Nanobody replacements against a Pleurotus Roadblock/LAMTOR2 domain protein

A lone methionine on a beta strand, among hydrophobic and charged neighbors, marks the site considered here on a Roadblock/LAMTOR2 domain-containing protein from Pleurotus. Every structure below is predicted, and every binding outcome is inferred from those structures rather than measured.

Target: MSTPEIDHTLSLLSSHRTVLGYVVLSRGHPHGIVRQSGVIFDGEHGRKYAIAIGKIMESVQSSLEDLSDDPNGGDEVRFLRIRTKRHEIMVSPDDKYLLAVLHDPAS

Starting nanobody: QLQLVESGGGLVQAGGSMRLSCAASGSISDYLMGWHRQAPGKQRELVAAIVFVFTGYDDSVKGRFTISRDNTKNTVYLQMNSLKVEDTAVYYCARRGSIFSSDYYWGQGTQVTVSS

The predicted pose of the binder on its target:
């Protein structure tokens, strides 16, 4: 899992003061936490938060697939951005992992 | 396949400014995009990167270079100010295959030459 490019991406994210944390999840059921940073993702609360992010991504993907007439399945979610009262969550999947970044857009 | 075409390079005096452009044949909005450079006899090095709304820079260019992108035009930019002779290099635009992939799509490069 750990490669120079992955470490560089995570380092770039961590260099921004508005980034409250990130989590890298495996693609599967259940999603496993592969990497994490930031106090918000620590402990049991952090684990539940990470699992919730995985469930949200799956639900969005499943819902969009249900709308498709395409015999090859349908559209793929490439990026999910959720603005809440407190934070912004950005989720980006790839073949093996989900990256979720929590940041404060008010800065 | 995705193609990246750099433009905007050339000769510039030290202290001057230059803007590089990288036109992509496909979407760039959800990918890590970067500018790398390679000076003669040196290894290619990452200069600037952008992912989502976040940017990062090599220490040697912080405060002088700015990466940006226009997702509606599938174009990435590198604004280079206060240029130094040591910035002389071939500059390459790159898009990662995915956020965690070690594979890159590379442009052909554009030469930047900074004269004293």
């Amino acid at each position: 899992m750990s490669t120079p490019e992955i470490d560089h991406t995570l380092s770039l994210l961590s260099s921004h003061r508005t980034v409250l944390g990130y989590v890298v999840l495996s693609r599967g059921h259940p999603h496993g936490i592969v990497r994490q940073s930031g106090v918000i993702f620590d402990g049991e609360h952090g684990r539940k938060y990470a699992i919730a992010i995985g469930k949200i991504m799956e639900s969005v993907q499943s819902s969009l697939e249900d709308l498709s007439d395409d015999p090859n399945g349908g559209d793929e979610v490439r990026f999910l951005r959720i603005r809440t009262k407190r934070h912004e969550i950005m989720v980006s999947p790839d073949d093996k992992y989900l990256l979720a970044v929590l940041h404060d857009p008010a800065s | 396949q995705l193609q990246l075409v750099e433009s905007g390079g050339g000769l510039v005096q030290a202290g001057g400014s230059m803007r590089l452009s990288c036109a992509a044949s496909g979407s760039i909005s959800d990918y890590l995009m970067g500018w790398h450079r390679q000076a003669p006899g040196k290894q290619r090095e990452l200069v600037a990167a952008i992912v989502f709304v976040f940017t990062g820079y090599d220490d040697s260019v912080k405060g002088r270079f700015t990466i940006s992108r226009d997702n509606t035009k599938n174009t990435v930019y590198l604004q280079m100010n206060s240029l130094k002779v040591e910035d002389t290099a071939v500059y390459y635009c790159a898009r990662r295959g995915s956020i965690f992939s070690s594979d890159y799509y590379w442009g052909q490069g554009t030469q930047v030459t900074v004269s004293s």

Numbering runs sequentially along each chain, not by an antibody scheme. Each mutant is compared with the current lead, initially the starting nanobody, which has no reliable placement on the target. CDR1, CDR2 and CDR3 are its binding loops.

Q: Binder Phe52, in CDR2, has no dependable contacts at the start. What does Phe52Tyr do?

A: The mutant ranks about the same and is not kept. With the added hydroxyl, the nanobody's placement remains uncertain.

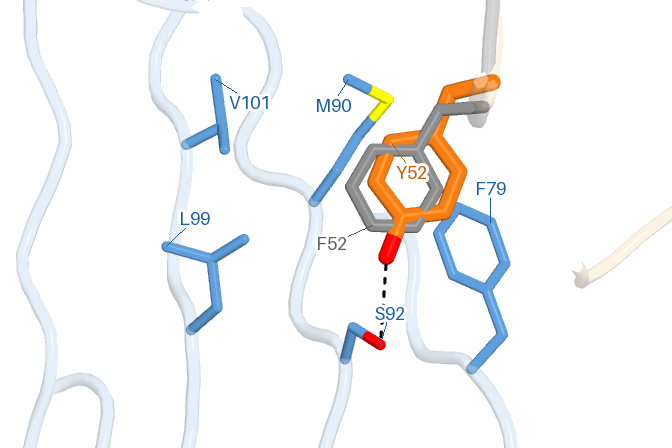
Phe52Tyr, with the old side chain gray, the new one orange, and target residues including Phe79, Met90 and Ser92 blue. In every panel, a dashed line is a polar contact in that particular model; the discussion ignores those that don't recur across predictions.

Q: Binder Ile99, in CDR3, also has no established partners. How does Ile99Gly fare?

A: It ranks worse. Glycine removes a hydrophobic side chain and may loosen the loop, but there are no trustworthy contacts to explain the result.

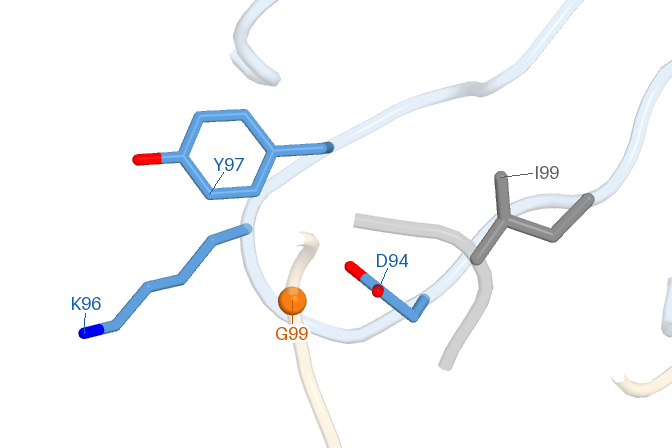
Ile99Gly near target Asp94, Lys96 and Tyr97, with the old binder overlaid on the new pose.

Q: What follows from Gly56Met, at a CDR2 position whose contacts are likewise unknown?

A: Predicted binding is essentially unchanged. Adding a long side chain does not settle where the nanobody sits.

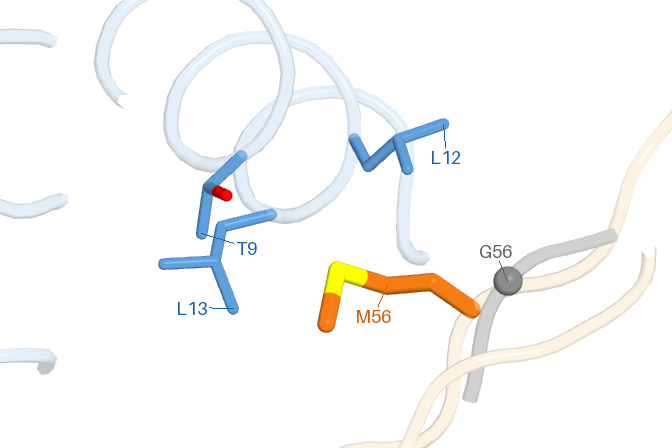
Gly56Met beside target Thr9, Leu12 and Leu13.

Q: Binder Ser102, in CDR3, has no assignable partner either. How does Ser102Gly compare?

A: It comes out about level, again without a reliable placement. The starting nanobody remains the current lead.

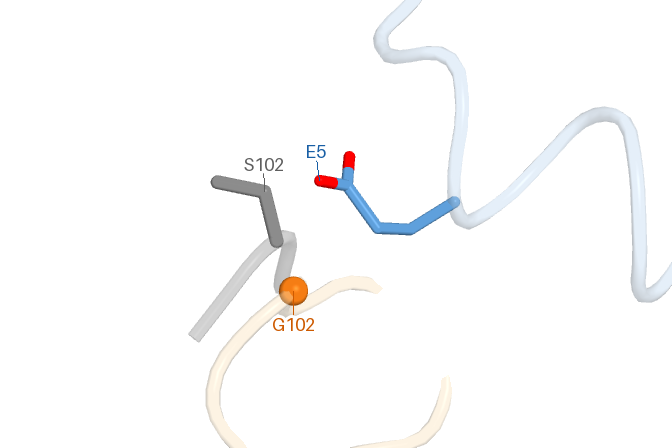
Ser102Gly with target Glu5.

Q: Binder Val53, in CDR2, has no defined contacts. What is the effect of Val53Glu?

A: The replacement is predicted to improve binding, and this mutant becomes the current lead. A credible pose emerges, with binder Glu53 forming a salt bridge to target Arg81. That pairing probably helps orient the nanobody, despite the nearby negative charge of target Glu88.

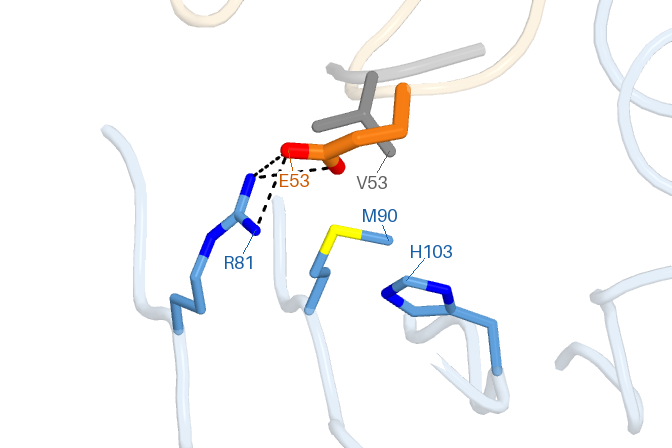
Val53Glu among target Arg81, Met90 and His103.

Q: In this pose, binder Ile99 rests against target Thr9 and Leu99. What happens with Ile99Thr?

A: The mutant underperforms in silico, and its placement becomes uncertain. Threonine is branched like isoleucine but smaller and polar, so it probably makes a poorer neighbor for the target's leucine.

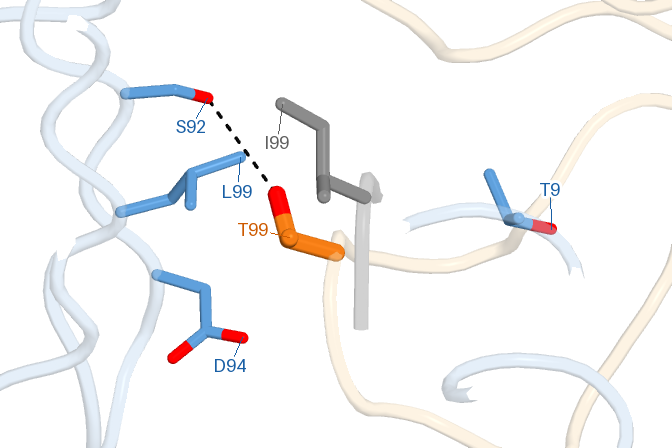
Ile99Thr near target Thr9, Ser92, Asp94 and Leu99.

Q: Binder Phe52 now lies against target Phe79 and Met90. What does Phe52Tyr do in this background?

A: The ranking hardly moves, and phenylalanine stays. Tyrosine keeps those partners and hydrogen-bonds to target Ser92. Elsewhere, binder Glu53 gains contact with target Met90 while binder Asp30 leaves target Phe79. The hydrogen bond may merely repay the cost of taking a hydroxyl out of water.

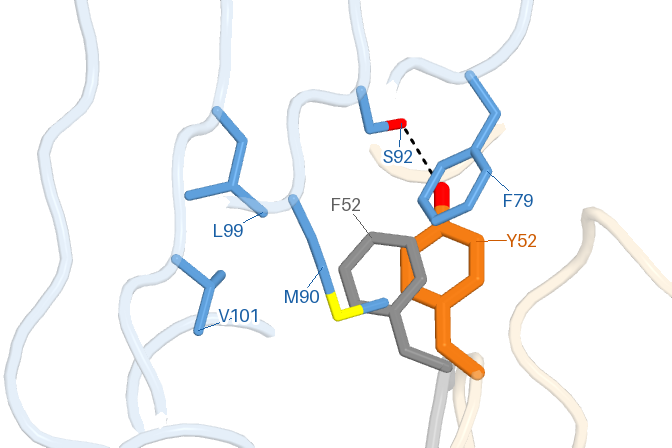
Phe52Tyr with target Phe79, Met90, Ser92, Leu99 and Val101.

Q: Binder Tyr31, in CDR1, hydrogen-bonds to target Arg78. How does Tyr31Gln fare?

A: It is a comparable predicted binder and is not adopted. Glutamine finds no lasting partner, and the pose shifts. Binder Asp30 forms a salt bridge with target Arg78 but leaves Phe79, binder Leu46 meets target Thr9 and Leu12, and binder Phe54 loses target Leu13 and His16. These changes plausibly cancel.

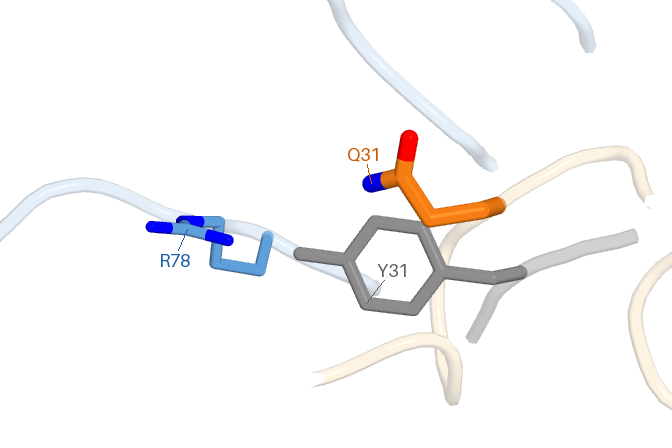
Tyr31Gln beside target Arg78.

Q: Binder Phe100, in CDR3, sits among target Ile6, Val24, Asp94, Tyr97, Leu98 and Leu99. What comes of Phe100Trp?

A: The mutant is predicted to bind worse and can no longer be placed reliably. The larger indole ring may not fit this mostly hydrophobic pocket.

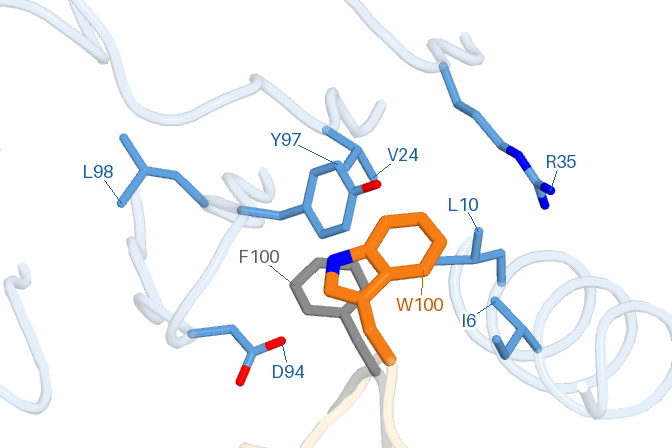
Phe100Trp amid target residues including Ile6, Leu10, Val24 and Tyr97.

Q: Binder Phe54, in CDR2, contacts target Leu13, His16, Val19, Met90 and His103. How does Phe54Gly rank?

A: It ranks far worse, and the defined pose is lost. Removing the ring probably uncovers a broad patch of the target, and glycine may also make the loop more flexible.

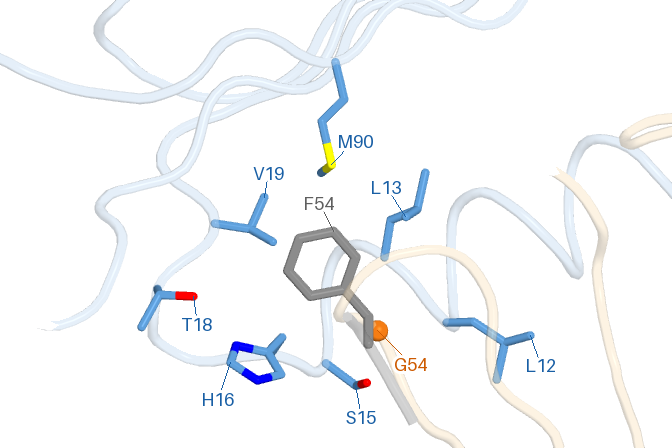
Phe54Gly near target residues including Leu13, His16, Val19 and Met90.

Q: What does Ile99Leu do to the binder residue touching target Thr9 and Leu99?

A: It makes little difference to predicted binding, so isoleucine stays. The new leucine still meets target Leu99, though not Thr9, and binder Asp30 loses target Phe79. Taken with glycine and threonine, this suggests that hydrophobic bulk matters more here than exact branching.

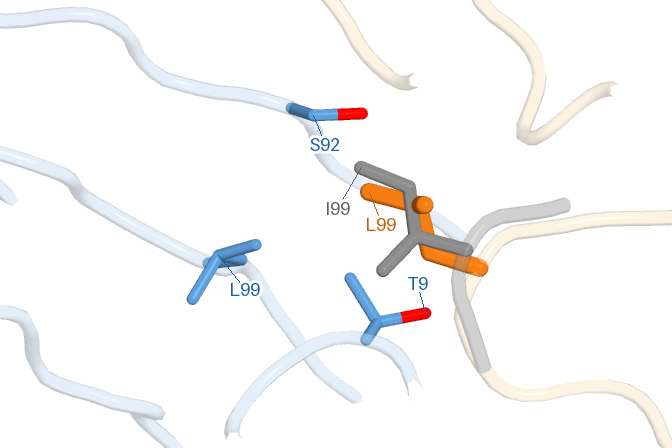
Ile99Leu with target Thr9, Ser92 and Leu99.

Q: Phe54Thr replaces the binder ring that spans target Leu13, Val19, Met90 and the neighboring histidines. What is the result?

A: This mutant is a poorer predicted binder, with no dependable pose. Threonine offers a methyl group but seems too small to cover the same surface.

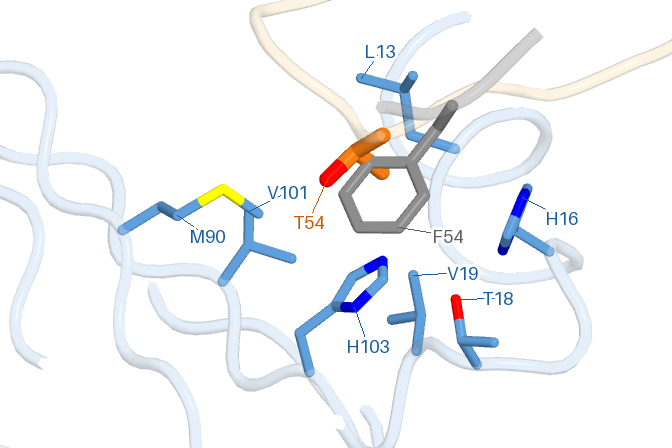
Phe54Thr near target residues including Leu13, His16, Met90 and His103.

Q: How does Phe54Asn fare, replacing the same ring over target Leu13, Val19 and Met90?

A: It is predicted to impair binding severely, and the placement is again uncertain. A polar amide is probably ill suited to this patch. Glycine, threonine and asparagine together point to a need for a large nonpolar side chain.

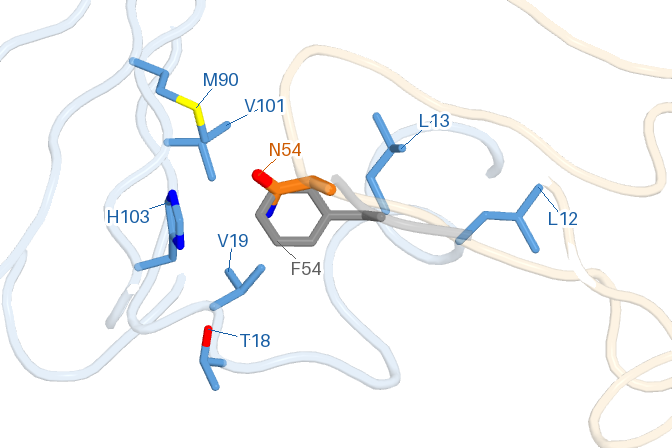
Phe54Asn beside target residues including Leu13, Val19, Met90 and His103.

Q: Binder Ser101, in CDR3, only grazes target Glu5. What does Ser101Arg change?

A: The ranking stays much the same. Arginine also just brushes target Glu5, so the opposite charges yield no salt bridge.

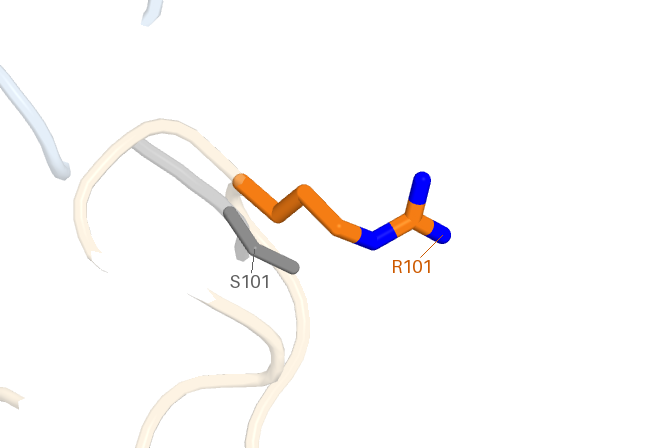
Ser101Arg, with no target residue close enough to be drawn.

Q: Binder Tyr104, in CDR3, lies against target Glu5 and hydrogen-bonds to it. How does Tyr104Arg compare?

A: It roughly ties, leaving the Val53Glu mutant as the current lead. Arginine makes a salt bridge with target Glu5, while binder Asp30 loses target Phe79. One polar interaction apparently substitutes for another of similar worth.

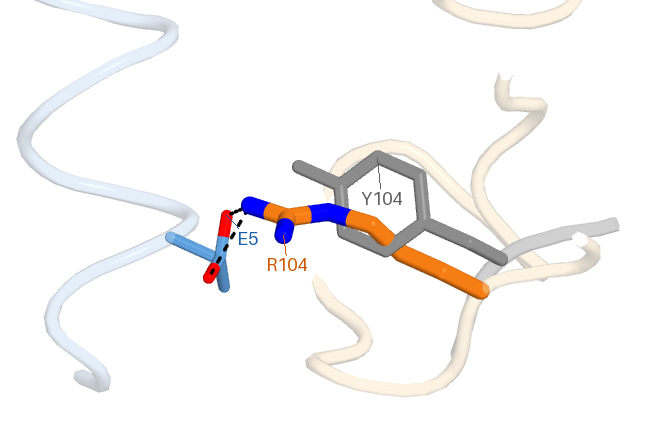
Tyr104Arg beside target Glu5.

Q: What happens with Phe52Trp, where the binder's phenylalanine meets target Phe79 and Met90?

A: The mutant outperforms the current lead in silico and takes its place. Tryptophan keeps those partners and also reaches target Leu13, Ser92 and Val101, although binder Phe100 loses target Leu98. Its broader ring likely fills hydrophobic space that phenylalanine and tyrosine leave open.

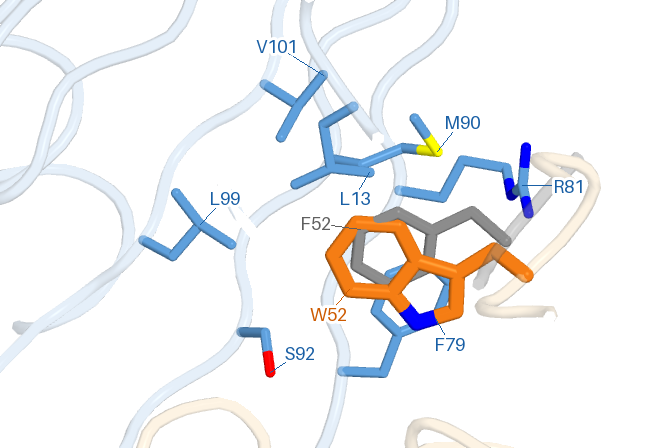
Phe52Trp among target residues including Leu13, Phe79, Met90, Ser92 and Val101.

Q: Binder Ser102 now makes glancing contact with target Glu5. What is the effect of Ser102Arg?

A: Predicted binding is similar, and serine is retained. The new arginine has no consistent partner. Binder Arg96 trades contact with target Glu5 for a salt bridge to target Asp7, and binder Phe100 loses target Ile6, changes that may offset each other.

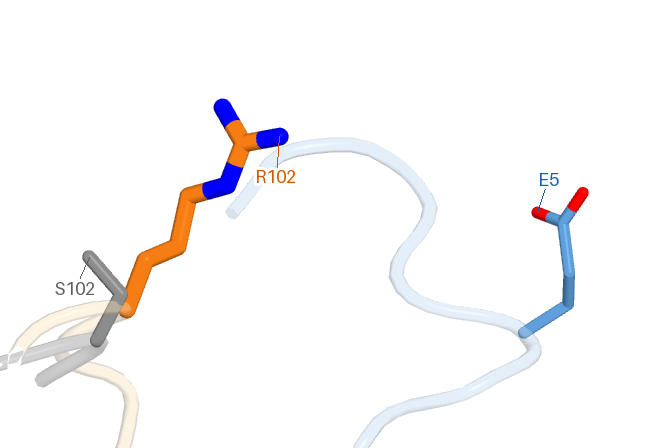
Ser102Arg with target Glu5.

Q: In the current lead, binder Phe100 touches target Ile6, Leu10, Val24, Asp94, Tyr97 and Leu99. How does Phe100Leu fare?

A: It ranks far better and becomes the current lead. Leucine keeps target Ile6, Val24, Tyr97 and Leu99 but gives up Leu10 and Asp94, so contacts alone do not explain the gain. A smaller, more adaptable side chain may sit in the pocket with less strain than an aromatic ring.

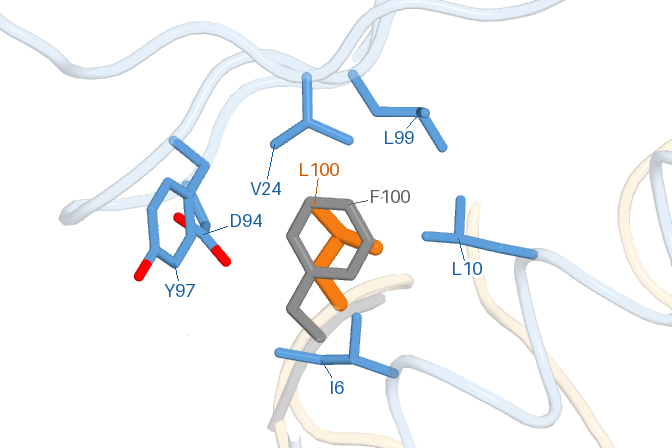
Phe100Leu amid target Ile6, Leu10, Val24, Asp94, Tyr97 and Leu99.

Q: Binder Leu100 lies against target Ile6, Val24, Tyr97 and Leu99. What does Leu100Val do?

A: The mutant is predicted to bind far worse, so leucine stays. Valine retains only target Val24 and Tyr97. Binder Trp52 and Phe54 both lose target Leu13, and binder Arg96 loses target Glu5, while binder Leu46, Val51 and Ile99 gain contacts. Valine is probably too short for the pocket, and the misfit seems to spread across the interface.

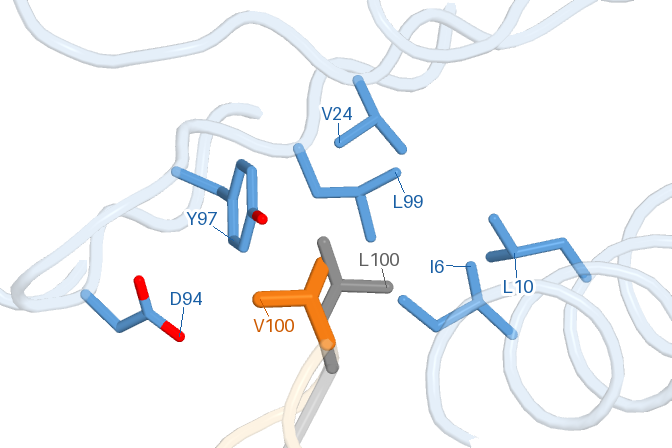
Leu100Val amid target Ile6, Leu10, Val24, Asp94, Tyr97 and Leu99.

The best design overall is Phe52Trp+Val53Glu+Phe100Leu. It ranks far better than the start, and its interface is predicted with moderate confidence.

Final nanobody: QLQLVESGGGLVQAGGSMRLSCAASGSISDYLMGWHRQAPGKQRELVAAIVWEFTGYDDSVKGRFTISRDNTKNTVYLQMNSLKVEDTAVYYCARRGSILSSDYYWGQGTQVTVSS

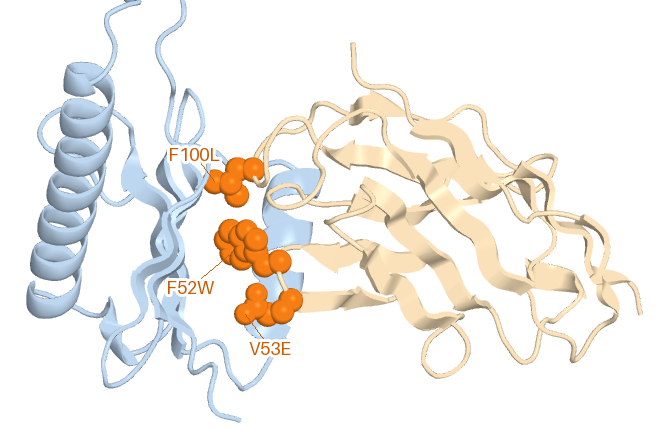
The final complex, with the target pale blue, the binder pale orange, and the side chains of Phe52Trp+Val53Glu+Phe100Leu as orange spheres.

The predictions favor a binder that covers this target's hydrophobic surface with CDR2 and CDR3. In CDR2, that means large aromatic side chains around target Leu13 and Met90, with tryptophan at binder position 52 and phenylalanine at 54. Between them, glutamate at 53 pairs with target Arg81. In CDR3, position 99 does best with isoleucine or leucine, and position 100 with a leucine that reaches target Ile6, Val24, Tyr97 and Leu99. Modelled hydrogen bonds to target Thr9, His16, Arg78 and Asp94 accompany this core.

The predictions argue against small or polar side chains at binder positions 54 and 99, and against anything as bulky as tryptophan or as short as valine at 100. Arginine at 101, 102 or 104 brings no clear computed benefit, so a nearby opposite charge is not in itself a reason to expect tighter binding.